Target, an SRPBCC family protein from bacteria: MGSFNVQEPHMRPVFSFVSAAAVFFSASALAQEYVTIDMEIDIDKPAVEVWKKVGDYCGISEWLGLDCEITMGDGGMGSVRSLLGGRILEIMVARTELSYGYTQPAVEGEFYNLYHGFMEARPVTDSTSKMLYTLTLDVSNLPDQAAKDADIERRRGMFTNALRAMKELAETD

Starting design, an 80-residue minibinder: METKEEIKKKIAIEILKLEFKIISNLIMALIFLIQLIRDINKDKDNEEYKKIINEIFDIIRFLDKKQSKPYYKIEKEYFN

Modelled complex:
Amino acid sequence: MGSFNVQEPHMRPVFSFVSAAAVFFSASALAQEYVTIDMEIDIDKPAVEVWKKVGDYCGISEWLGLDCEITMGDGGMGSVRSLLGGRILEIMVARTELSYGYTQPAVEGEFYNLYHGFMEARPVTDSTSKMLYTLTLDVSNLPDQAAKDADIERRRGMFTNALRAMKELAETD
Amino acid sequence: METKEEIKKKIAIEILKLEFKIISNLIMALIFLIQLIRDINKDKDNEEYKKIINEIFDIIRFLDKKQSKPYYKIEKEYFN
């Protein structure tokens, strides 16, 4: 008696819920416009030595020129860095031995741009490496394509300069 | 000798820190999944994998917002 009719009711509601969720996410995806900005620079040093010079979470003060303080955590996963006296807050949300990724916290009632950065020192040879920097953000709040392109190129210019500063730090004793 | 209220506050802060770390690790797994998808598709002529990546970013957006709430609670109520 217990095996009668148990499977049929459970399967139908689960299938319907999944279908409705898929439709909802598709509509939400059309509202966002994520862009990824990939940047890199060749460095004439081993990746491990590059990371020792630039990979500290507040190392951004040296290669991007922003005042930096760790306000939560120890500088690893889940740590928060405060830039420009608290005007920019960045949470570390990814880390390997030669990389980290960060995001900015959402403020309730404000547009959330999903601003993610990720940087990595990648080995190329025993004595050379490549520094990678990736930015991802939602640009859907900007009024037209010209404004979106200008914002993307402004960010590309700033972080390409940061990569040049990292190269100089890593290649200079 | 800590009071019961001081112990309760310490426990609440540690729970919020743990929630914050758990959400960070979920975001990290999705970031590396995106990197893997981009790497295995870098030489392809189509853009279908970018739709999948955008769906993963929508999940990350949800987690980012979930992580922001414990951050503000930790900062406002327990460190200030």

The site consisted mostly of target strands, bordered by loops. Binder helix 1 lay across the target's M72, M77, V93 and F118, while helix 2 ran from the target's Y34, past Y112 and H116, to the loop bearing P105. All structures and binding effects described here were computed, and none was measured.

Trial 1 changed N to A at position 54 and D to Y at position 64. N54 had rested against the target's Y34, and D64 had hydrogen bonded to its Y112 and H116. The pair was predicted to be highly damaging. A54 hardly reached Y34, and Y64 met the target's V93 and L114 but made neither hydrogen bond. The pose shifted, perhaps to fit the ring, and binder M28 lost its backbone bond to target V93.

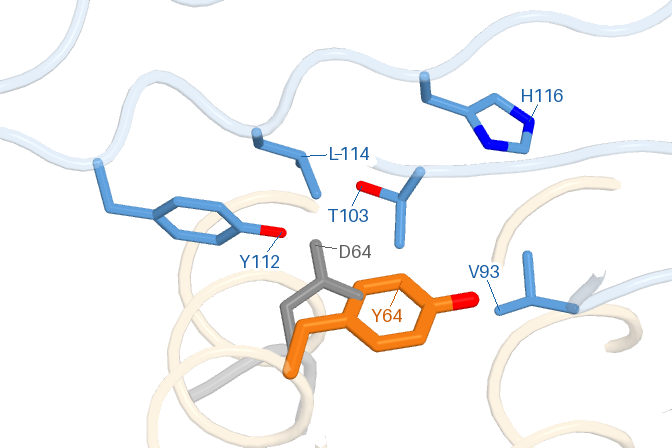
D to Y at position 64 near target V93, Y112, L114 and H116, with the old side chain gray, the new one orange and target residues blue. Here and below, any dashes link polar atoms that lie close in one sampled model; only those that persist from model to model count as bonds in the text.

Trial 2 combined F to N at position 20 with Q to R at position 35. F20 had nestled among the target's M72, G78 and I91, and Q35 had touched its F118. A large reduction in affinity was expected, and the binder could not be placed reliably. A small polar amide was plausibly a poor substitute for a ring on that nonpolar patch.

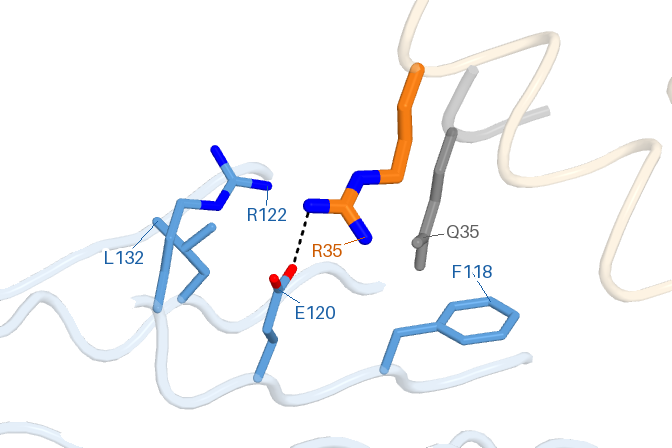
Q to R at position 35, with target F118, E120 and R122.

In trial 3, I to R at position 60 accompanied D to L at position 64. I60 had grazed the target's H116, a hydrogen-bond partner of D64. These mutations were predicted to be severely damaging. Both new side chains contacted H116, but leucine could not hydrogen bond, and the backbone bond to target V93 vanished again. Added nonpolar contact apparently did not make up for the polar links.

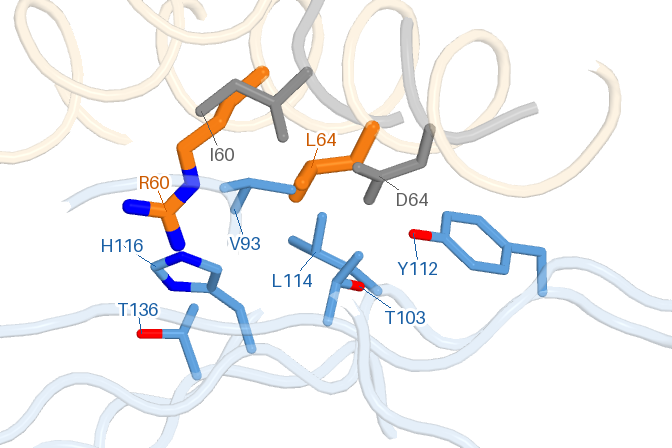
I to R at position 60 and D to L at position 64, with target Y112, L114 and H116.

Trial 4 introduced F to S at position 20, where the ring met target M72, G78 and I91, and N to P at position 25, which skimmed target M77. Affinity was expected to be sharply reduced, and no dependable pose emerged. Serine probably left the nonpolar patch uncovered, and proline may have distorted helix 1.

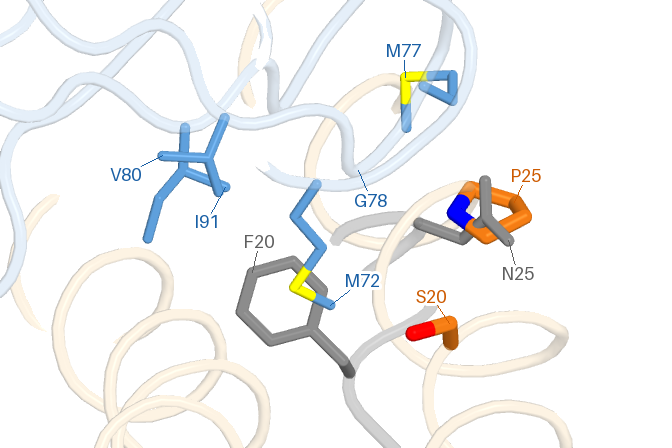
F to S at position 20 and N to P at position 25, overlaid on the earlier pose near target M72, M77 and I91.

Trial 5 made N to D at position 25, at the fringe of target M77, and R to Q at position 38, which had formed a salt bridge with the target's D38. The prediction was heavily damaging, with the binder's placement uncertain. Neutral glutamine could not keep the charge pairing, a possible cause alongside the new acid near a methionine.

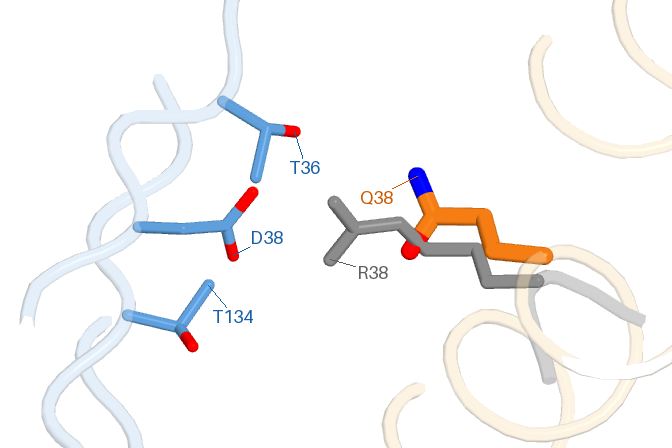
R to Q at position 38, overlaid on the earlier pose beside target T36, D38 and T134.

For trial 6, the mutations were N to F at position 54, next to target Y34, and S to H at position 68. S68 had sat against the target's P105 and hydrogen bonded to the backbone of A106. Together they were expected to reduce affinity greatly. No trustworthy complex was obtained, though crowding by either larger side chain was conceivable.

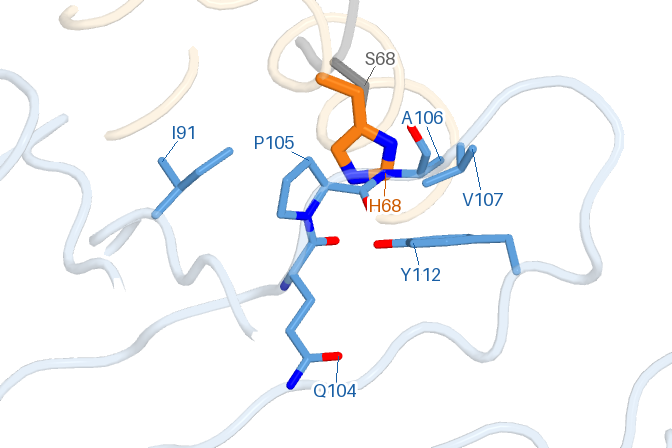
S to H at position 68, overlaid on the earlier pose with target P105, A106 and V107.

Trial 7 paired F to L at position 32, which lay on target T96 and F118, with D to E at position 64, the partner of target Y112 and H116. This was predicted to be damaging. L32 kept its neighbors and E64 kept the hydrogen bonds, but E64 no longer lay snugly against Y112, and binder S68 left target P105. The longer acid may have nudged helix 2 outward.

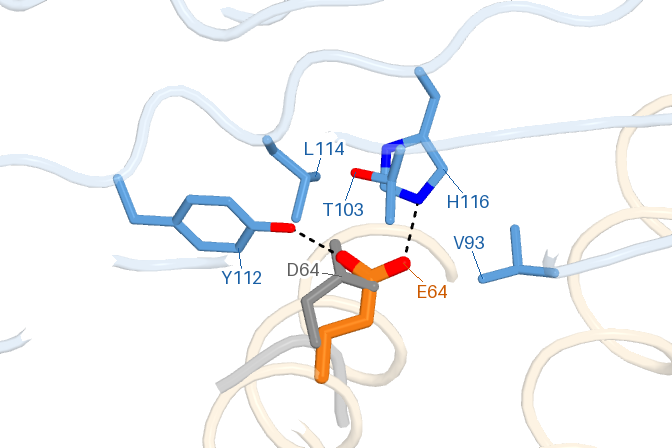
D to E at position 64 among target T103, Y112 and H116.

Trial 8 tested N to V at position 54 and K to F at position 65, residues that had leaned on the target's Y34 and Y112, respectively. Expected affinity was reduced steeply. The model found no convincing placement, so contacts offered no explanation.

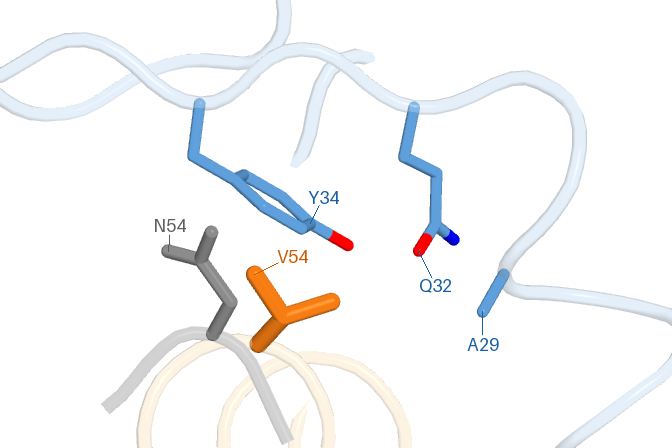
N to V at position 54, with target A29, Q32 and Y34.

In trial 9 came I to H at position 31 and I to E at position 60. I31 had brushed the target's V93, A94, H116 and F118, and I60 only H116. The combination was predicted to be damaging, even though H31 now contacted F118 and E60 contacted H116. Shielding polar groups from water without giving them hydrogen bonds may have been the cost.

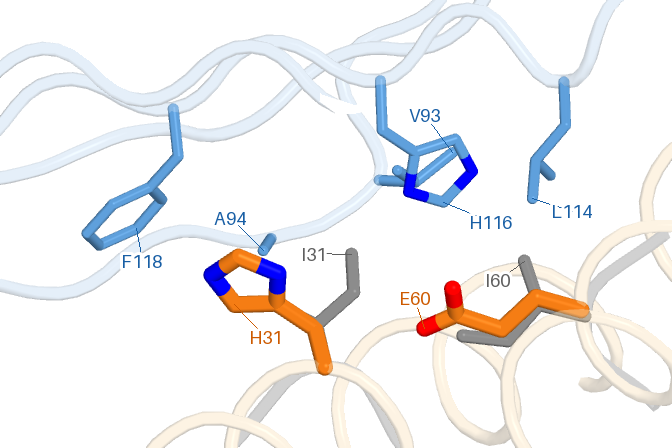
I to H at position 31 and I to E at position 60, with target V93, H116 and F118.

Trial 10 brought R to E at position 61 and D to N at position 64. R61 had lain along target Y112 and L114, bonded to the Y112 backbone and formed a salt bridge with target D138; D64 had bonded to Y112 and H116. A major reduction in affinity was expected. N64 preserved its hydrogen bonds, and E61 gained one to target Y34 but sat close to the like-charged D138. Repulsion probably contributed, though position 64 also lost its charge.

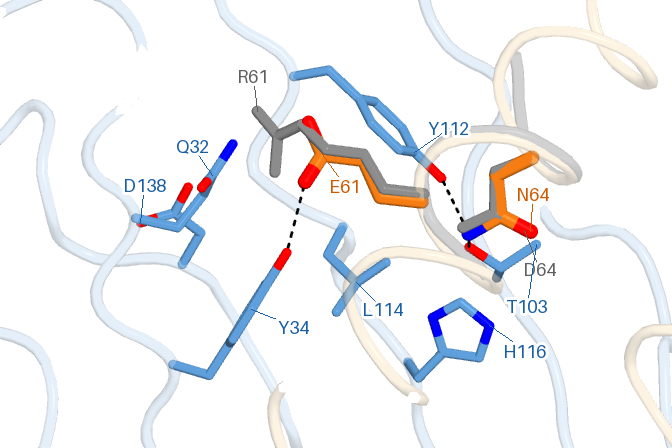
R to E at position 61 and D to N at position 64, with target Y34, Y112, H116 and D138.

Trial 11 joined M to S at position 28 with R to Y at position 61. M28 had touched target M77 and A94 and bonded backbone to backbone with V93, while R61 had engaged target Y112, L114 and D138. The pair was predicted to be advantageous and became the running best. S28 retained the backbone bond, and Y61 gave up the salt bridge but covered target Q32, Y112 and L114. Binder I31 and F32 reached target A94, and I60 settled against H116. The small serine may have let helix 1 sit closer while the ring supplied a broad contact surface.

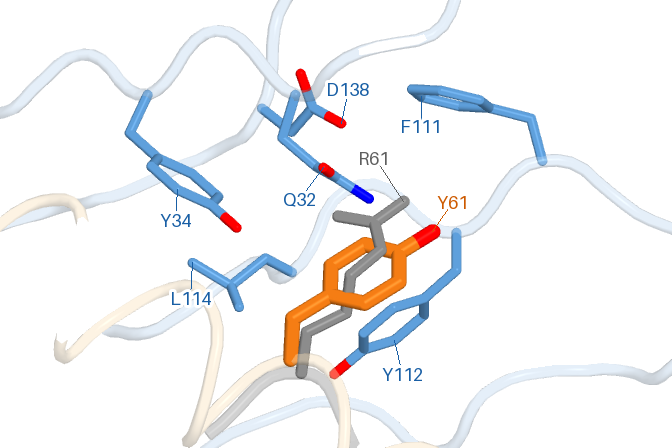
R to Y at position 61, with target Q32, Y112, L114 and D138.

On that background, trial 12 made K to M at position 21, which had no steady target contact, and Q to R at position 35, beside target F118. These mutations were expected to enhance affinity, and both were carried into the running best. M21 lay against target M77 and G78. R35 kept F118 and formed a salt bridge with target E120, although it approached the positive R122, which now paired with binder D39. Either the nonpolar contact or the charge network could have explained the gain. In hindsight, losing F20 was the likelier problem in trial 2.

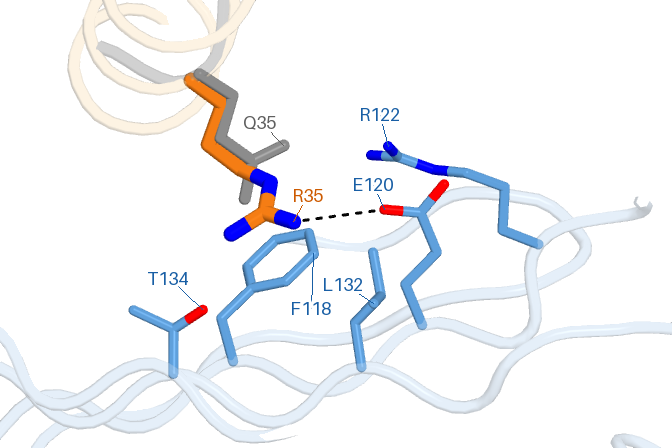
Q to R at position 35 beside target F118, E120, R122 and T134.

Trial 13 tried I to S at position 22, which made no lasting target contact, and F to L at position 57, which rested on target Y34, L114 and T136. Both together were predicted to be tolerated, and the running best stayed unchanged. L57 lost L114, and the backbone bond from binder S28 dropped out. Leucine still covered Y34 and T136, which was seemingly enough.

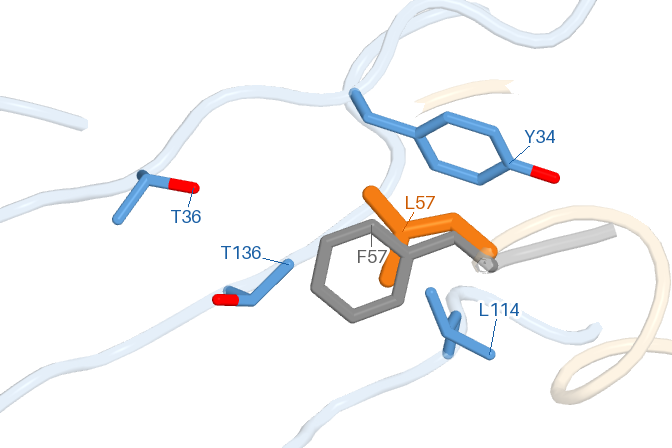
F to L at position 57, with target Y34, L114 and T136.

Trial 14 revisited F to L at position 32, then touching target A94, T96 and F118, alongside Q to M at position 67, which touched target I91. Affinity was expected to be about the same, and neither mutation was kept. L32 let go of A94, while M67 extended to target V93. Both suited their largely nonpolar surroundings, although a loss and a gain might have cancelled.

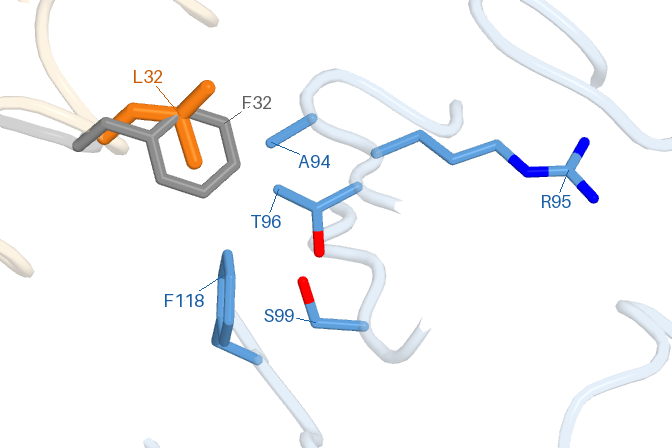
F to L at position 32, with target A94, T96 and F118.

Trial 15 made S to I at position 28 and I to M at position 31. S28 had held the backbone bond to target V93, and I31 had contacted target A94, H116 and F118. The result was predicted to be strongly damaging. I28 touched target A94 and R95 but lost the bond, M31 kept only H116, and binder F20, M21 and F32 each shed contact. A branched residue at 28 may have propped the helix away from the strand.

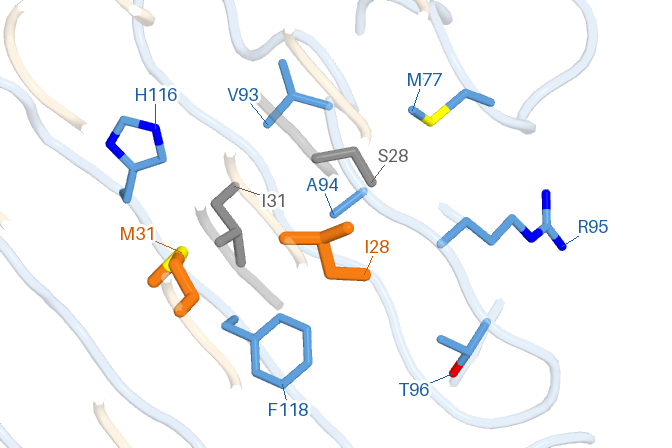
S to I at position 28 and I to M at position 31, with target V93, A94, R95 and H116.

In trial 16, F to E at position 57 came with Y to F at position 61. F57 had covered target Y34, L114 and T136; Y61 had touched target Q32, Y112 and L114 and bonded to the Y112 backbone. Affinity was expected to be drastically reduced. In a shifted pose, E57 had no stable contact and F61 moved toward target A31, Q32 and Y34. Placing a charge on a nonpolar patch and removing the tyrosine hydroxyl could each have dislodged helix 2.

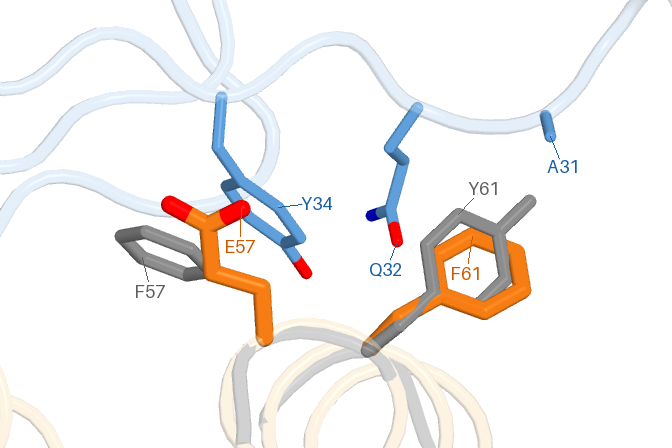
F to E at position 57 and Y to F at position 61 near target A31, Q32 and Y34, with the old binder overlaid on the new pose.

Trial 17 changed M to F at position 21, against target M77 and G78, and R to Y at position 35, the salt-bridge partner of target E120. The two were predicted to be damaging. F21 scarcely reached M77, and Y35 touched target F118 and T134 without the salt bridge. Binder D39 also parted from target R122. The rings apparently replaced neither methionine's flexible fit nor arginine's charge.

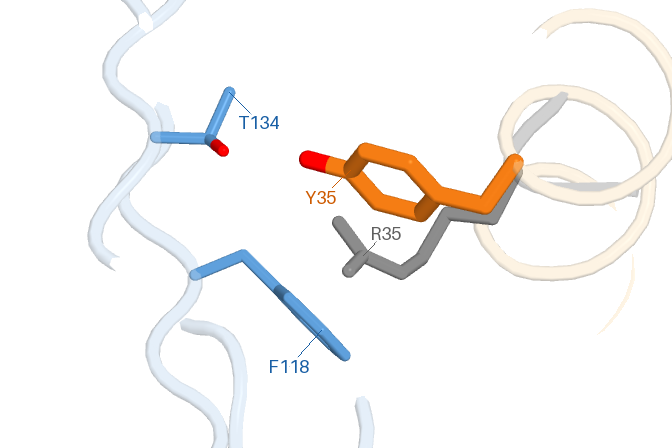
R to Y at position 35 near target F118 and T134, with the old binder overlaid on the new pose.

Trial 18 combined D to E at position 39, paired with target R122, and Y to K at position 71, whose ring sat among target M72, V80, L89 and P105. This was expected to reduce affinity, and the pose was different. E39 kept the salt bridge but neared the target's acidic E40, while K71 found no steady partner. Losing the ring from its hydrophobic cluster probably mattered.

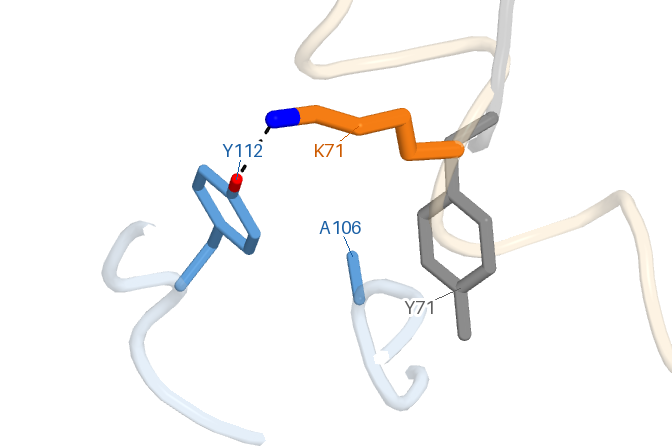
Y to K at position 71 near target A106 and Y112, with the old binder overlaid on the new pose.

The best design overall came from trial 12, with a confidently modelled interface and better predicted binding than the start. It carried K to M at position 21, M to S at position 28, Q to R at position 35 and R to Y at position 61.

Final design: METKEEIKKKIAIEILKLEFMIISNLISALIFLIRLIRDINKDKDNEEYKKIINEIFDIIYFLDKKQSKPYYKIEKEYFN

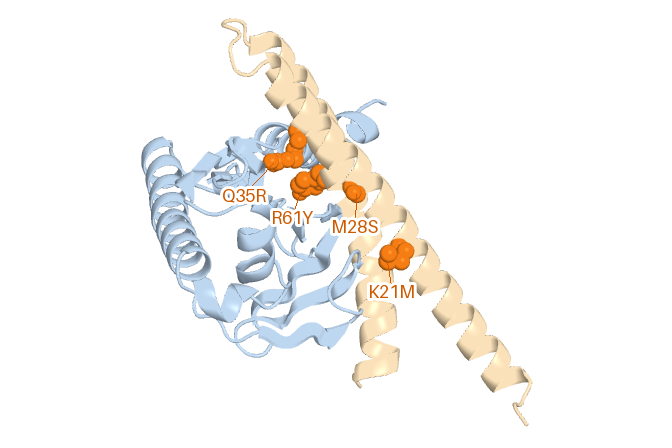
The final complex, with the target pale blue, the binder pale orange and side chains differing from the start as orange spheres.

Because mutations came in pairs, preferences at single positions remained inferences. On helix 1, the predictions favored an aromatic ring at 20 and methionine at 21 for the target's M72, M77 and G78 region, a small residue at 28 with its backbone bonded to target V93, and nonpolar side chains at 31 and 32. Binder R35, R38 and D39 complemented the target's E120, D38 and R122, respectively. On helix 2, they favored phenylalanine or leucine at 57, tyrosine at 61, aspartate at 64 for target Y112 and H116, and a ring at 71, with N54 and S68 best left alone. They disfavored polar replacements at 20, 31, 57 and 71, an acid near target D138, a branched side chain at 28, and bulky residues that sacrificed the hydrogen bonds at 64.